The nanobody studied here covers a patch of strands and adjoining loops on a gamma-butyrobetaine hydroxylase-like N-terminal domain-containing protein from Chloroflexota. One strand near the start of the target chain offers backbone hydrogen bonds and a mix of charged, polar and aliphatic side chains, and a later stretch adds hydrophobic surface. All structures and binding outcomes below are computed, and none has been measured.

Target sequence: MTAPRPKEITLDRTRRMLVVGWQDGHLSEYGWRGLRASCPCAECAGGDENMGRPPDPREFFKTDSPGPRNTLNEVGLVGNYALTLTWGDGHHAGIFNWAFLRGLCPCPQCFPSQSSV

Starting nanobody: EVQLVESGGGLVQPGGSLRLSCAASGRTISNYTMAWFRQAPGQEREFVAGISPSGILILYADSVRGRFTNSRDNSKNTLYLQMNSLRAEDTAVYYCAALRSSATSIAIPEDSYNYWGQGTLVTVSS

Modelled complex:
């Protein structure tokens, strides 16, 4: 199964979010701290063997920590399959492919365990 | 209605630089996502760079990231593409495109864009 593709990218500095409108009509809102905590690069994952671990939306429910590390400065496209994110501390090594990014979506439809209460 | 006119294309040697402009008229571009697309002969049109209405989000194709800079000057109603370290594969007709959108968004597919310029040719050859 192919991963859904994004149609529209929105940067919301007021809410500190990256918003992805997907071609299937779904809308994902990603807090910047949670995106940085979810960076899939070897450095952020704690080693090469940790790259490719499944996405975990739980990072988006933790307390925000504003500052350069968690400030999203730039978004880039990698071919037609991923985003790269550049942060205020200069970090830019993570590649967020569409399946990984969609799997991070913290909304109740994509991550229903948070709505069990 | 928005009318878009590109300029600044030309012949340049590999490693050289060019600056493209896209002058908008009819309406201010302050509420418009602006983008550059390019099309080489025999190829499909591809996204090069986008910039949100506020200028806060700027999105680049990986093939140009670090070499091209997309910017806008709302006081002149003009979009710019600074192209540095040009390569033969950058040879294409470059198109400016516009879409009315929210302040911080960029659409990626070309068919999301409602207004298009006529294009300006960039040739990179020795």
């Amino acid at each position: 199964m192919t991963a859904p593709r994004p149609k529209e990218i929105t940067l919301d500095r007021t809410r500190r979010m990256l918003v992805v409108g997907w071609q299937d009509g779904h809308l994902s809102e990603y807090g910047w701290r949670g995106l940085r905590a979810s960076c899939p690069c070897a450095e952020c994952a704690g080693g090469d063997e940790n790259m490719g671990r499944p996405p975990d939306p739980r990072e988006f429910f933790k307390t925000d920590s504003p500052g350069p590390r968690n400030t999203l400065n730039e978004v880039g496209l990698v071919g037609n399959y991923a985003l790269t994110l550049t942060w205020g501390d200069g970090h830019h090594a993570g590649i967020f492919n569409w399946a990984f990014l969609r799997g991070l979506c913290p909304c109740p439809q994509c991550f229903p365990s948070q709505s069990s209460v | 209605e928005v009318q878009l006119v590109e300029s600044g294309g030309g012949l340049v040697q590999p490693g050289g630089s060019l600056r493209l402009s896209c002058a908008a008229s009819g309406r201010t571009i302050s509420n418009y996502t602006m983008a550059w697309f390019r099309q080489a002969p025999g190829q499909e049109r591809e996204f090069v760079a986008g910039i949100s209405p506020s200028g806060i989000l700027i999105l680049y194709a990986d093939s140009v990231r670090g070499r091209f800079t997309n910017s806008r000057d709302n006081s002149k109603n003009t979009l710019y593409l600074q192209m540095n370290s040009l390569r033969a594969e950058d040879t294409a007709v470059y198109y400016c495109a516009a879409l009315r959108s929210s302040a911080t968004s960029i659409a990626i597919p070309e068919d999301s864009y409602n207004y298009w310029g006529q294009g300006t040719l960039v040739t990179v050859s020795s």

Residues are numbered sequentially along each chain, without an antibody numbering scheme. Initially, the binder's CDR3 pairs backbone to backbone with target Lys7, Ile9 and Leu11. CDR2 lies against target Ile9, Leu11, Arg13 and Val75 through Leu77, while framework residues reach target Leu77, Val78 and Thr86. Substitutions are always in the binder, and each mutant is compared with the incumbent, the best design so far.

## Mutant 1: L59Y + I106L

This pair is expected to reduce affinity. In the incumbent, CDR2 Leu59 rests on target Val75, Gly76 and Leu77, and CDR3 Ile106 shares a backbone hydrogen bond with target Ile9. The mutant has no reliable pose, so its contacts are unknown. Tyrosine may fit the aliphatic patch poorly, or leucine may favor strand pairing less than β-branched isoleucine does.

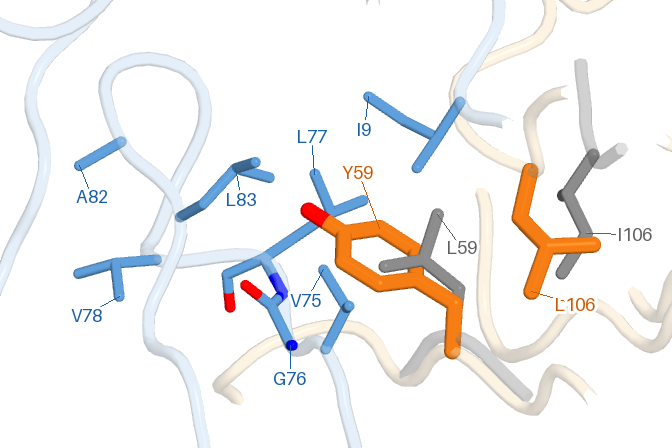
L59Y + I106L overlaid on the earlier pose near target Ile9, Val75 and Leu77, with old side chains gray, new ones orange and target residues blue. Throughout, dashed lines are the polar contacts of just the one model drawn; only those that persist from model to model count as bonds in the text.

## Mutant 2: T104Y + A107K

Computed binding goes down. CDR3 Thr104 packs against target Leu11 and hydrogen-bonds to its backbone, while Ala107 only grazes target Lys7 and Glu8. The mutant cannot be placed with confidence. An aromatic ring may disturb the threonine's bonding geometry, and the new lysine could meet repulsion from Lys7 as easily as attraction from Glu8.

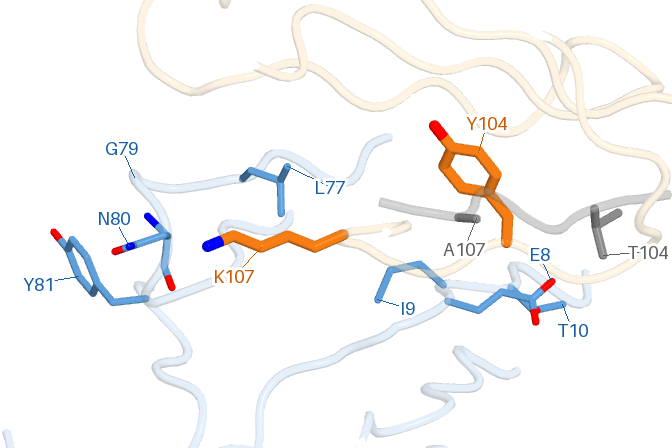
T104Y + A107K overlaid on the earlier pose, with target Glu8, Ile9, Thr10 and Leu77.

## Mutant 3: I106V

Trimming this CDR3 side chain is expected to enhance affinity. Binder Val106 makes the same backbone hydrogen bond to target Ile9 as isoleucine did, so the contacts do not explain the gain. Valine keeps the β-branching that suits a strand, and being one carbon smaller it may settle more easily. This mutant becomes the incumbent.

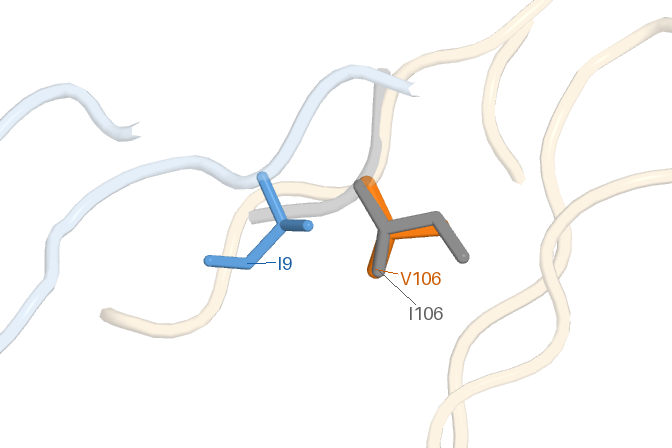
I106V beside target Ile9.

## Mutant 4: V106M + I108K

Here computed binding goes down sharply. In the incumbent, Val106 pairs with target Ile9, and CDR3 Ile108 pairs with target Lys7 while packing against Leu77. No dependable pose emerges for the mutant. Both substitutions replace a β-branched residue with a long, flexible one, and the lysine also brings charge to a hydrophobic contact. Either could be responsible.

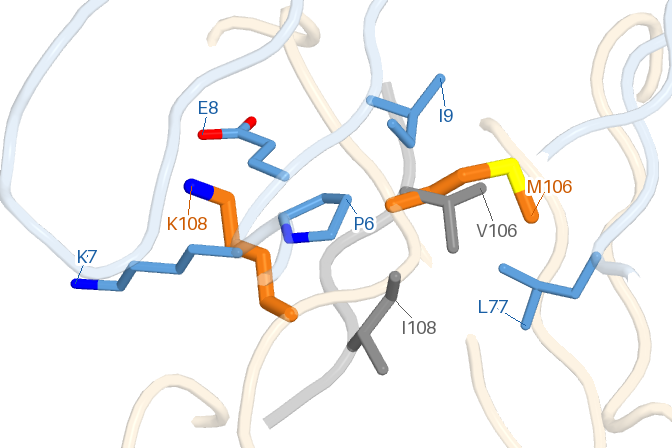
V106M + I108K overlaid on the earlier pose, with target Lys7, Ile9 and Leu77.

## Mutant 5: I56L + L57D

These CDR2 substitutions are expected to reduce affinity. Binder Ile56 leans on target Arg13, and Leu57 nestles among target Ile9, Leu11 and Val75. The new arrangement is uncertain. Burying aspartate among aliphatic side chains would be costly, which makes it the likelier cause, although neither change is tested alone.

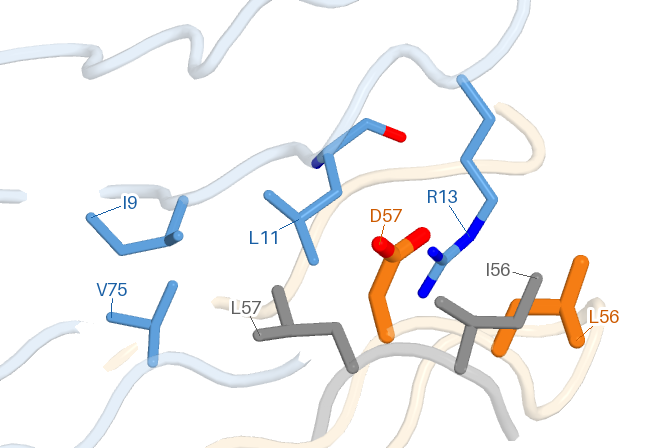
L57D and I56L with target Ile9, Leu11, Arg13 and Val75.

## Mutant 6: I56V + L59F

The result is a large drop in computed binding. The incumbent's Ile56 touches target Arg13 and its Leu59 covers target Val75 through Leu77, but the mutant's contacts cannot be established. Phenylalanine preserves hydrophobicity, so if position 59 is the cause, shape probably matters there too. The shorter side chain at 56 may also contribute.

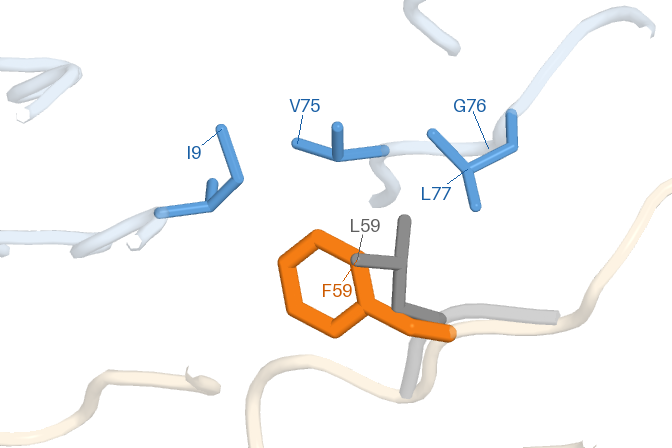
L59F overlaid on the earlier pose, with target Ile9, Val75, Gly76 and Leu77.

## Mutant 7: L59S + S112G

This combination is expected to reduce affinity greatly. CDR3 Ser112 only brushes target Lys7, whereas Leu59 has substantial packing against target Val75 through Leu77 to lose. With no trustworthy pose, the cause is an inference: small, polar serine may leave that patch uncovered, and glycine may loosen CDR3.

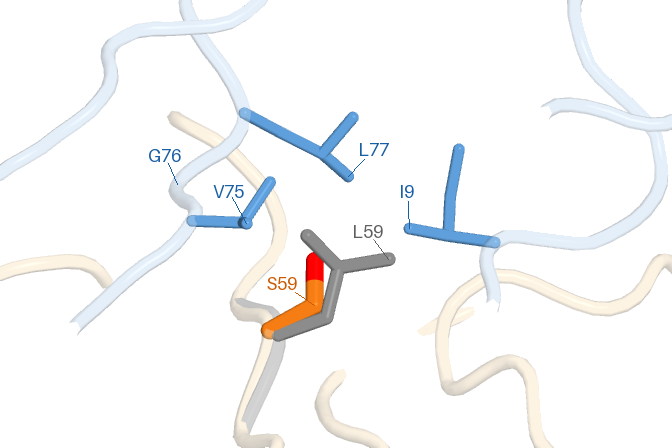
L59S overlaid on the earlier pose, with target Ile9, Val75, Gly76 and Leu77.

## Mutant 8: I58L + L59Y

Computed binding goes down steeply. CDR2 Ile58 has only a glancing contact with target Val75, so suspicion falls on the neighboring tyrosine, though the mutant's pose is unresolved. Larger and smaller replacements for binder Leu59 have now accompanied losses, suggesting that leucine fits this spot well, but each came with a second substitution.

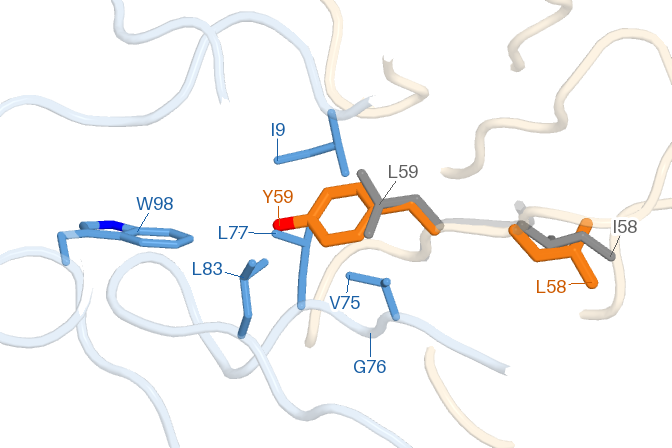
L59Y and I58L overlaid on the earlier pose, with target Val75, Gly76, Leu77 and Leu83.

## Mutant 9: V106I + A107L

Reduced affinity is expected from this pair. It restores the less favored isoleucine opposite target Ile9 and enlarges binder Ala107, which sits at the edge of target Lys7 and Glu8. The reversal could account for the decline. However, the starting design had a defined pose with Ile106 and this mutant lacks one, so Leu107 may add a problem of its own.

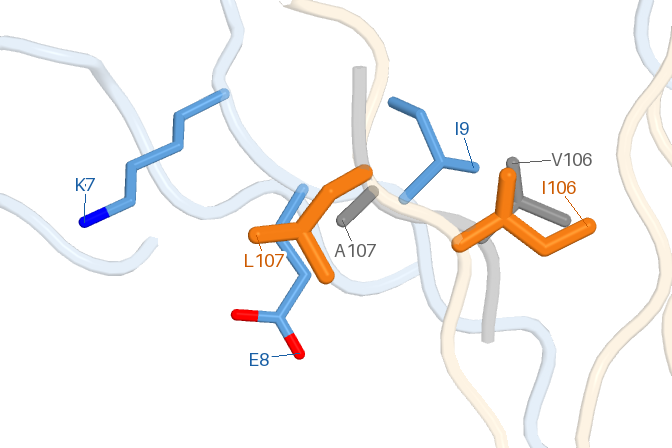
V106I + A107L with target Lys7, Glu8 and Ile9.

## Mutant 10: V106Y + S112E

Computed binding goes down, and the pose is again in doubt. Tyrosine puts a bulky ring where binder Val106 pairs with target Ile9, possibly crowding the strand. Glutamate at 112 could in principle attract target Lys7, which the serine scarcely reaches, but the pair shows no net benefit.

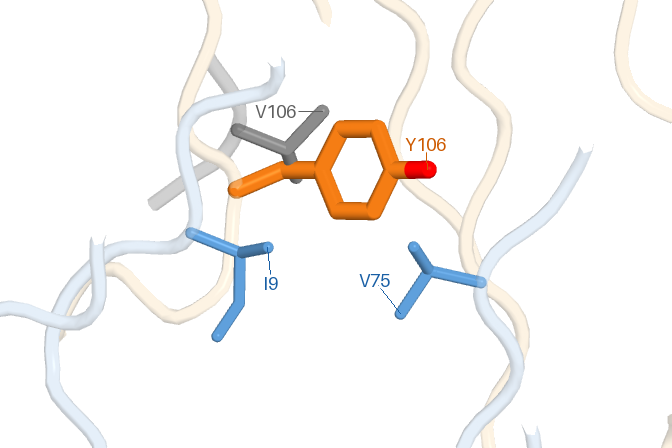
V106Y overlaid on the earlier pose, with target Ile9 and Val75.

## Mutant 11: L57I + T104I

Together these are expected to reduce affinity. Binder Leu57 fits against target Ile9, Leu11 and Val75, and Thr104 hydrogen-bonds to the backbone of Leu11. No convincing pose shows what replaces these contacts. Isoleucine moves the branch point at 57 and removes the hydroxyl at 104, and either could spoil a close fit.

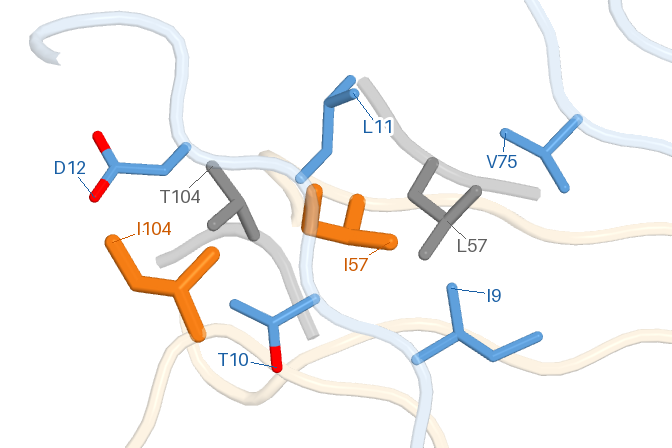
L57I + T104I with target Ile9, Thr10, Leu11, Asp12 and Val75.

## Mutant 12: T104Y

On its own, this substitution makes computed binding go down sharply. Binder Thr104 holds a short hydroxyl side chain beside the backbone of target Leu11. Although the mutant cannot be reliably positioned, tyrosine's hydroxyl sits at the far end of a ring and probably cannot make the same hydrogen bond. That reading also fits the earlier mutants with tyrosine or isoleucine here.

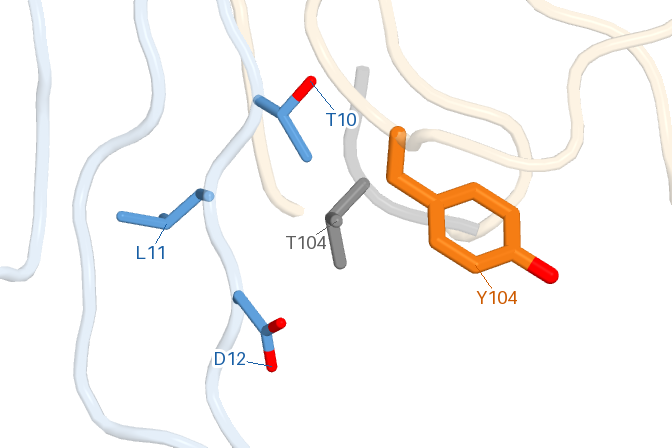
T104Y overlaid on the earlier pose, with target Thr10, Leu11 and Asp12.

## Mutant 13: S105T + P109V

These CDR3 substitutions are expected to enhance affinity greatly. Binder Ser105 hydrogen-bonds to target Glu8 and packs against Glu8 and Thr10. Its replacement, Thr105, still rests on Glu8 but hydrogen-bonds to Thr10. Val109 keeps the proline's contact with target Lys7. Elsewhere, binder Ile108 gains packing against target Pro6 and Lys7, and Leu59 loses touch with target Gly76.

Both new residues are β-branched and may help CDR3 lie along the target strand, though their contributions cannot be separated. This mutant takes over as incumbent.

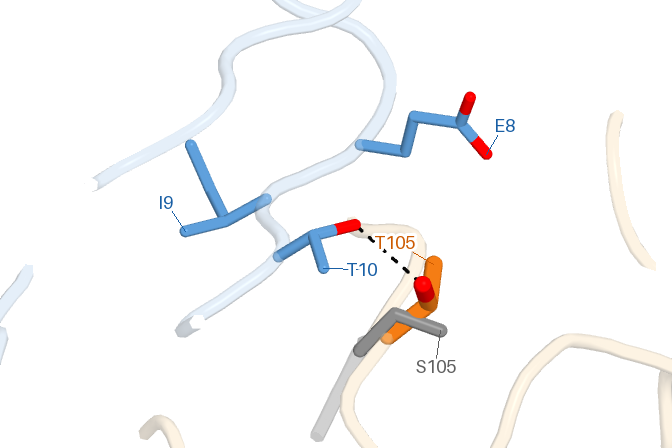
S105T with target Glu8, Ile9 and Thr10.

## Mutant 14: I56G + I58Q

Computed binding goes up. Where binder Ile56 packed against target Arg13, Gly56 makes a hydrogen bond to it through the backbone. Gln58 remains as marginal to target Val75 as the isoleucine was. Glycine may let CDR2 approach the arginine in a way that leucine and valine could not, but glutamine may share the credit. Both are carried into the new incumbent.

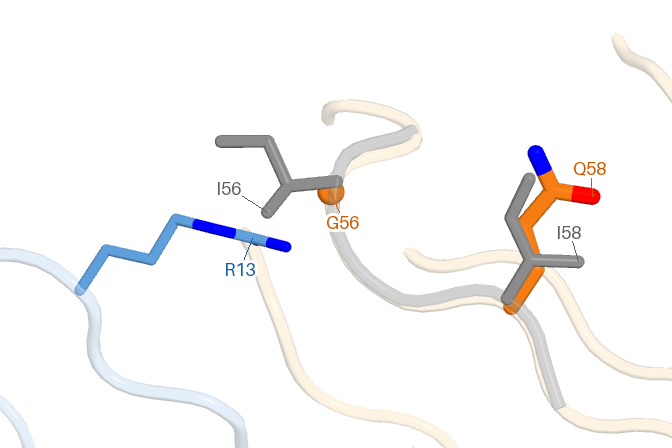
I56G + I58Q with target Arg13.

## Mutant 15: L59E

This substitution is expected to reduce affinity. Binder Leu59 now packs against target Ile9 and Val75, and Glu59 touches the same residues. The contacts are unchanged, so the likely cost is chemical: a carboxylate gives up water to sit against hydrocarbon. The incumbent keeps leucine.

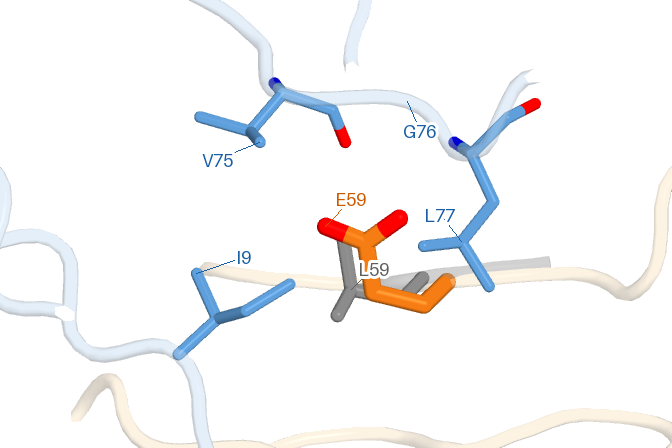
L59E with target Ile9, Val75, Gly76 and Leu77.

## Mutant 16: A107P

Computed binding stays about level. Binder Pro107 packs against target Glu8, which alanine only skims, and Thr105 gains packing on target Thr10. In exchange, Thr104 loses a hydrogen bond to the backbone of target Leu11, and Ile108 loses contact with target Leu77. The gains and losses seem to cancel, and alanine stays.

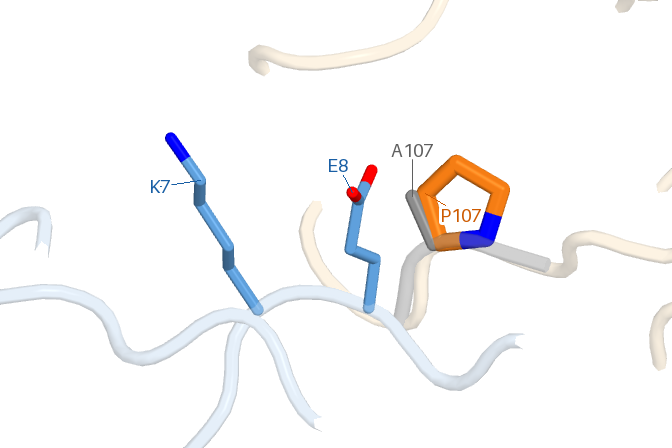
A107P with target Lys7 and Glu8.

## What this target wants

The best design combines I56G + I58Q + S105T + I106V + P109V. It has a confidently modelled interface and is expected to bind far more strongly than the starting nanobody.

Final sequence: EVQLVESGGGLVQPGGSLRLSCAASGRTISNYTMAWFRQAPGQEREFVAGISPSGGLQLYADSVRGRFTNSRDNSKNTLYLQMNSLRAEDTAVYYCAALRSSATTVAIVEDSYNYWGQGTLVTVSS

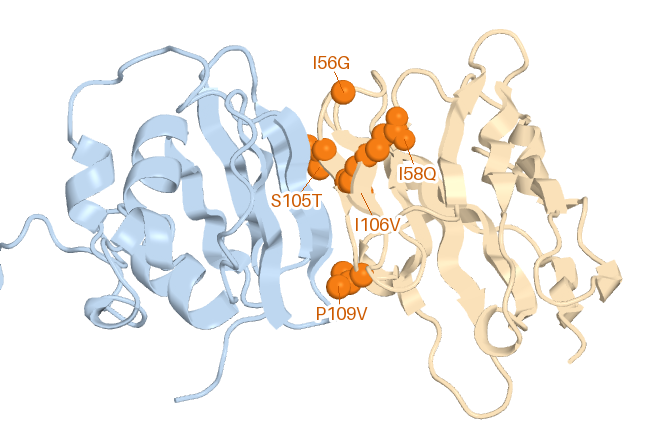
The final complex, with the target pale blue, the binder pale orange and side chains that differ from the start as orange spheres.

The predictions favor a CDR3 that pairs with the target's Lys7 to Leu11 strand through compact, β-branched residues. Binder Thr104 and Thr105 supply hydrogen bonds to target Leu11 and Thr10, and Val106 pairs with target Ile9. Binder Ile108 bonds to the Lys7 backbone and packs against target Pro6, Lys7 and Leu77, with Val109 also resting on Lys7.

In CDR2, they favor leucines at 57 and 59 over the target's hydrophobic Ile9, Leu11 and Val75, and glycine at 56, tested together with Gln58, beside target Arg13. Framework Phe47, Asp62 and Arg65 engage target Leu77 through Gly79, but were never varied.

The clearest things to avoid, by these predictions, are tyrosine at binder position 104 and glutamate at 59. Evidence from paired substitutions also argues, less firmly, against aromatics or serine at 59, charge at 57 or 108, and long or bulky side chains at 106 and 107.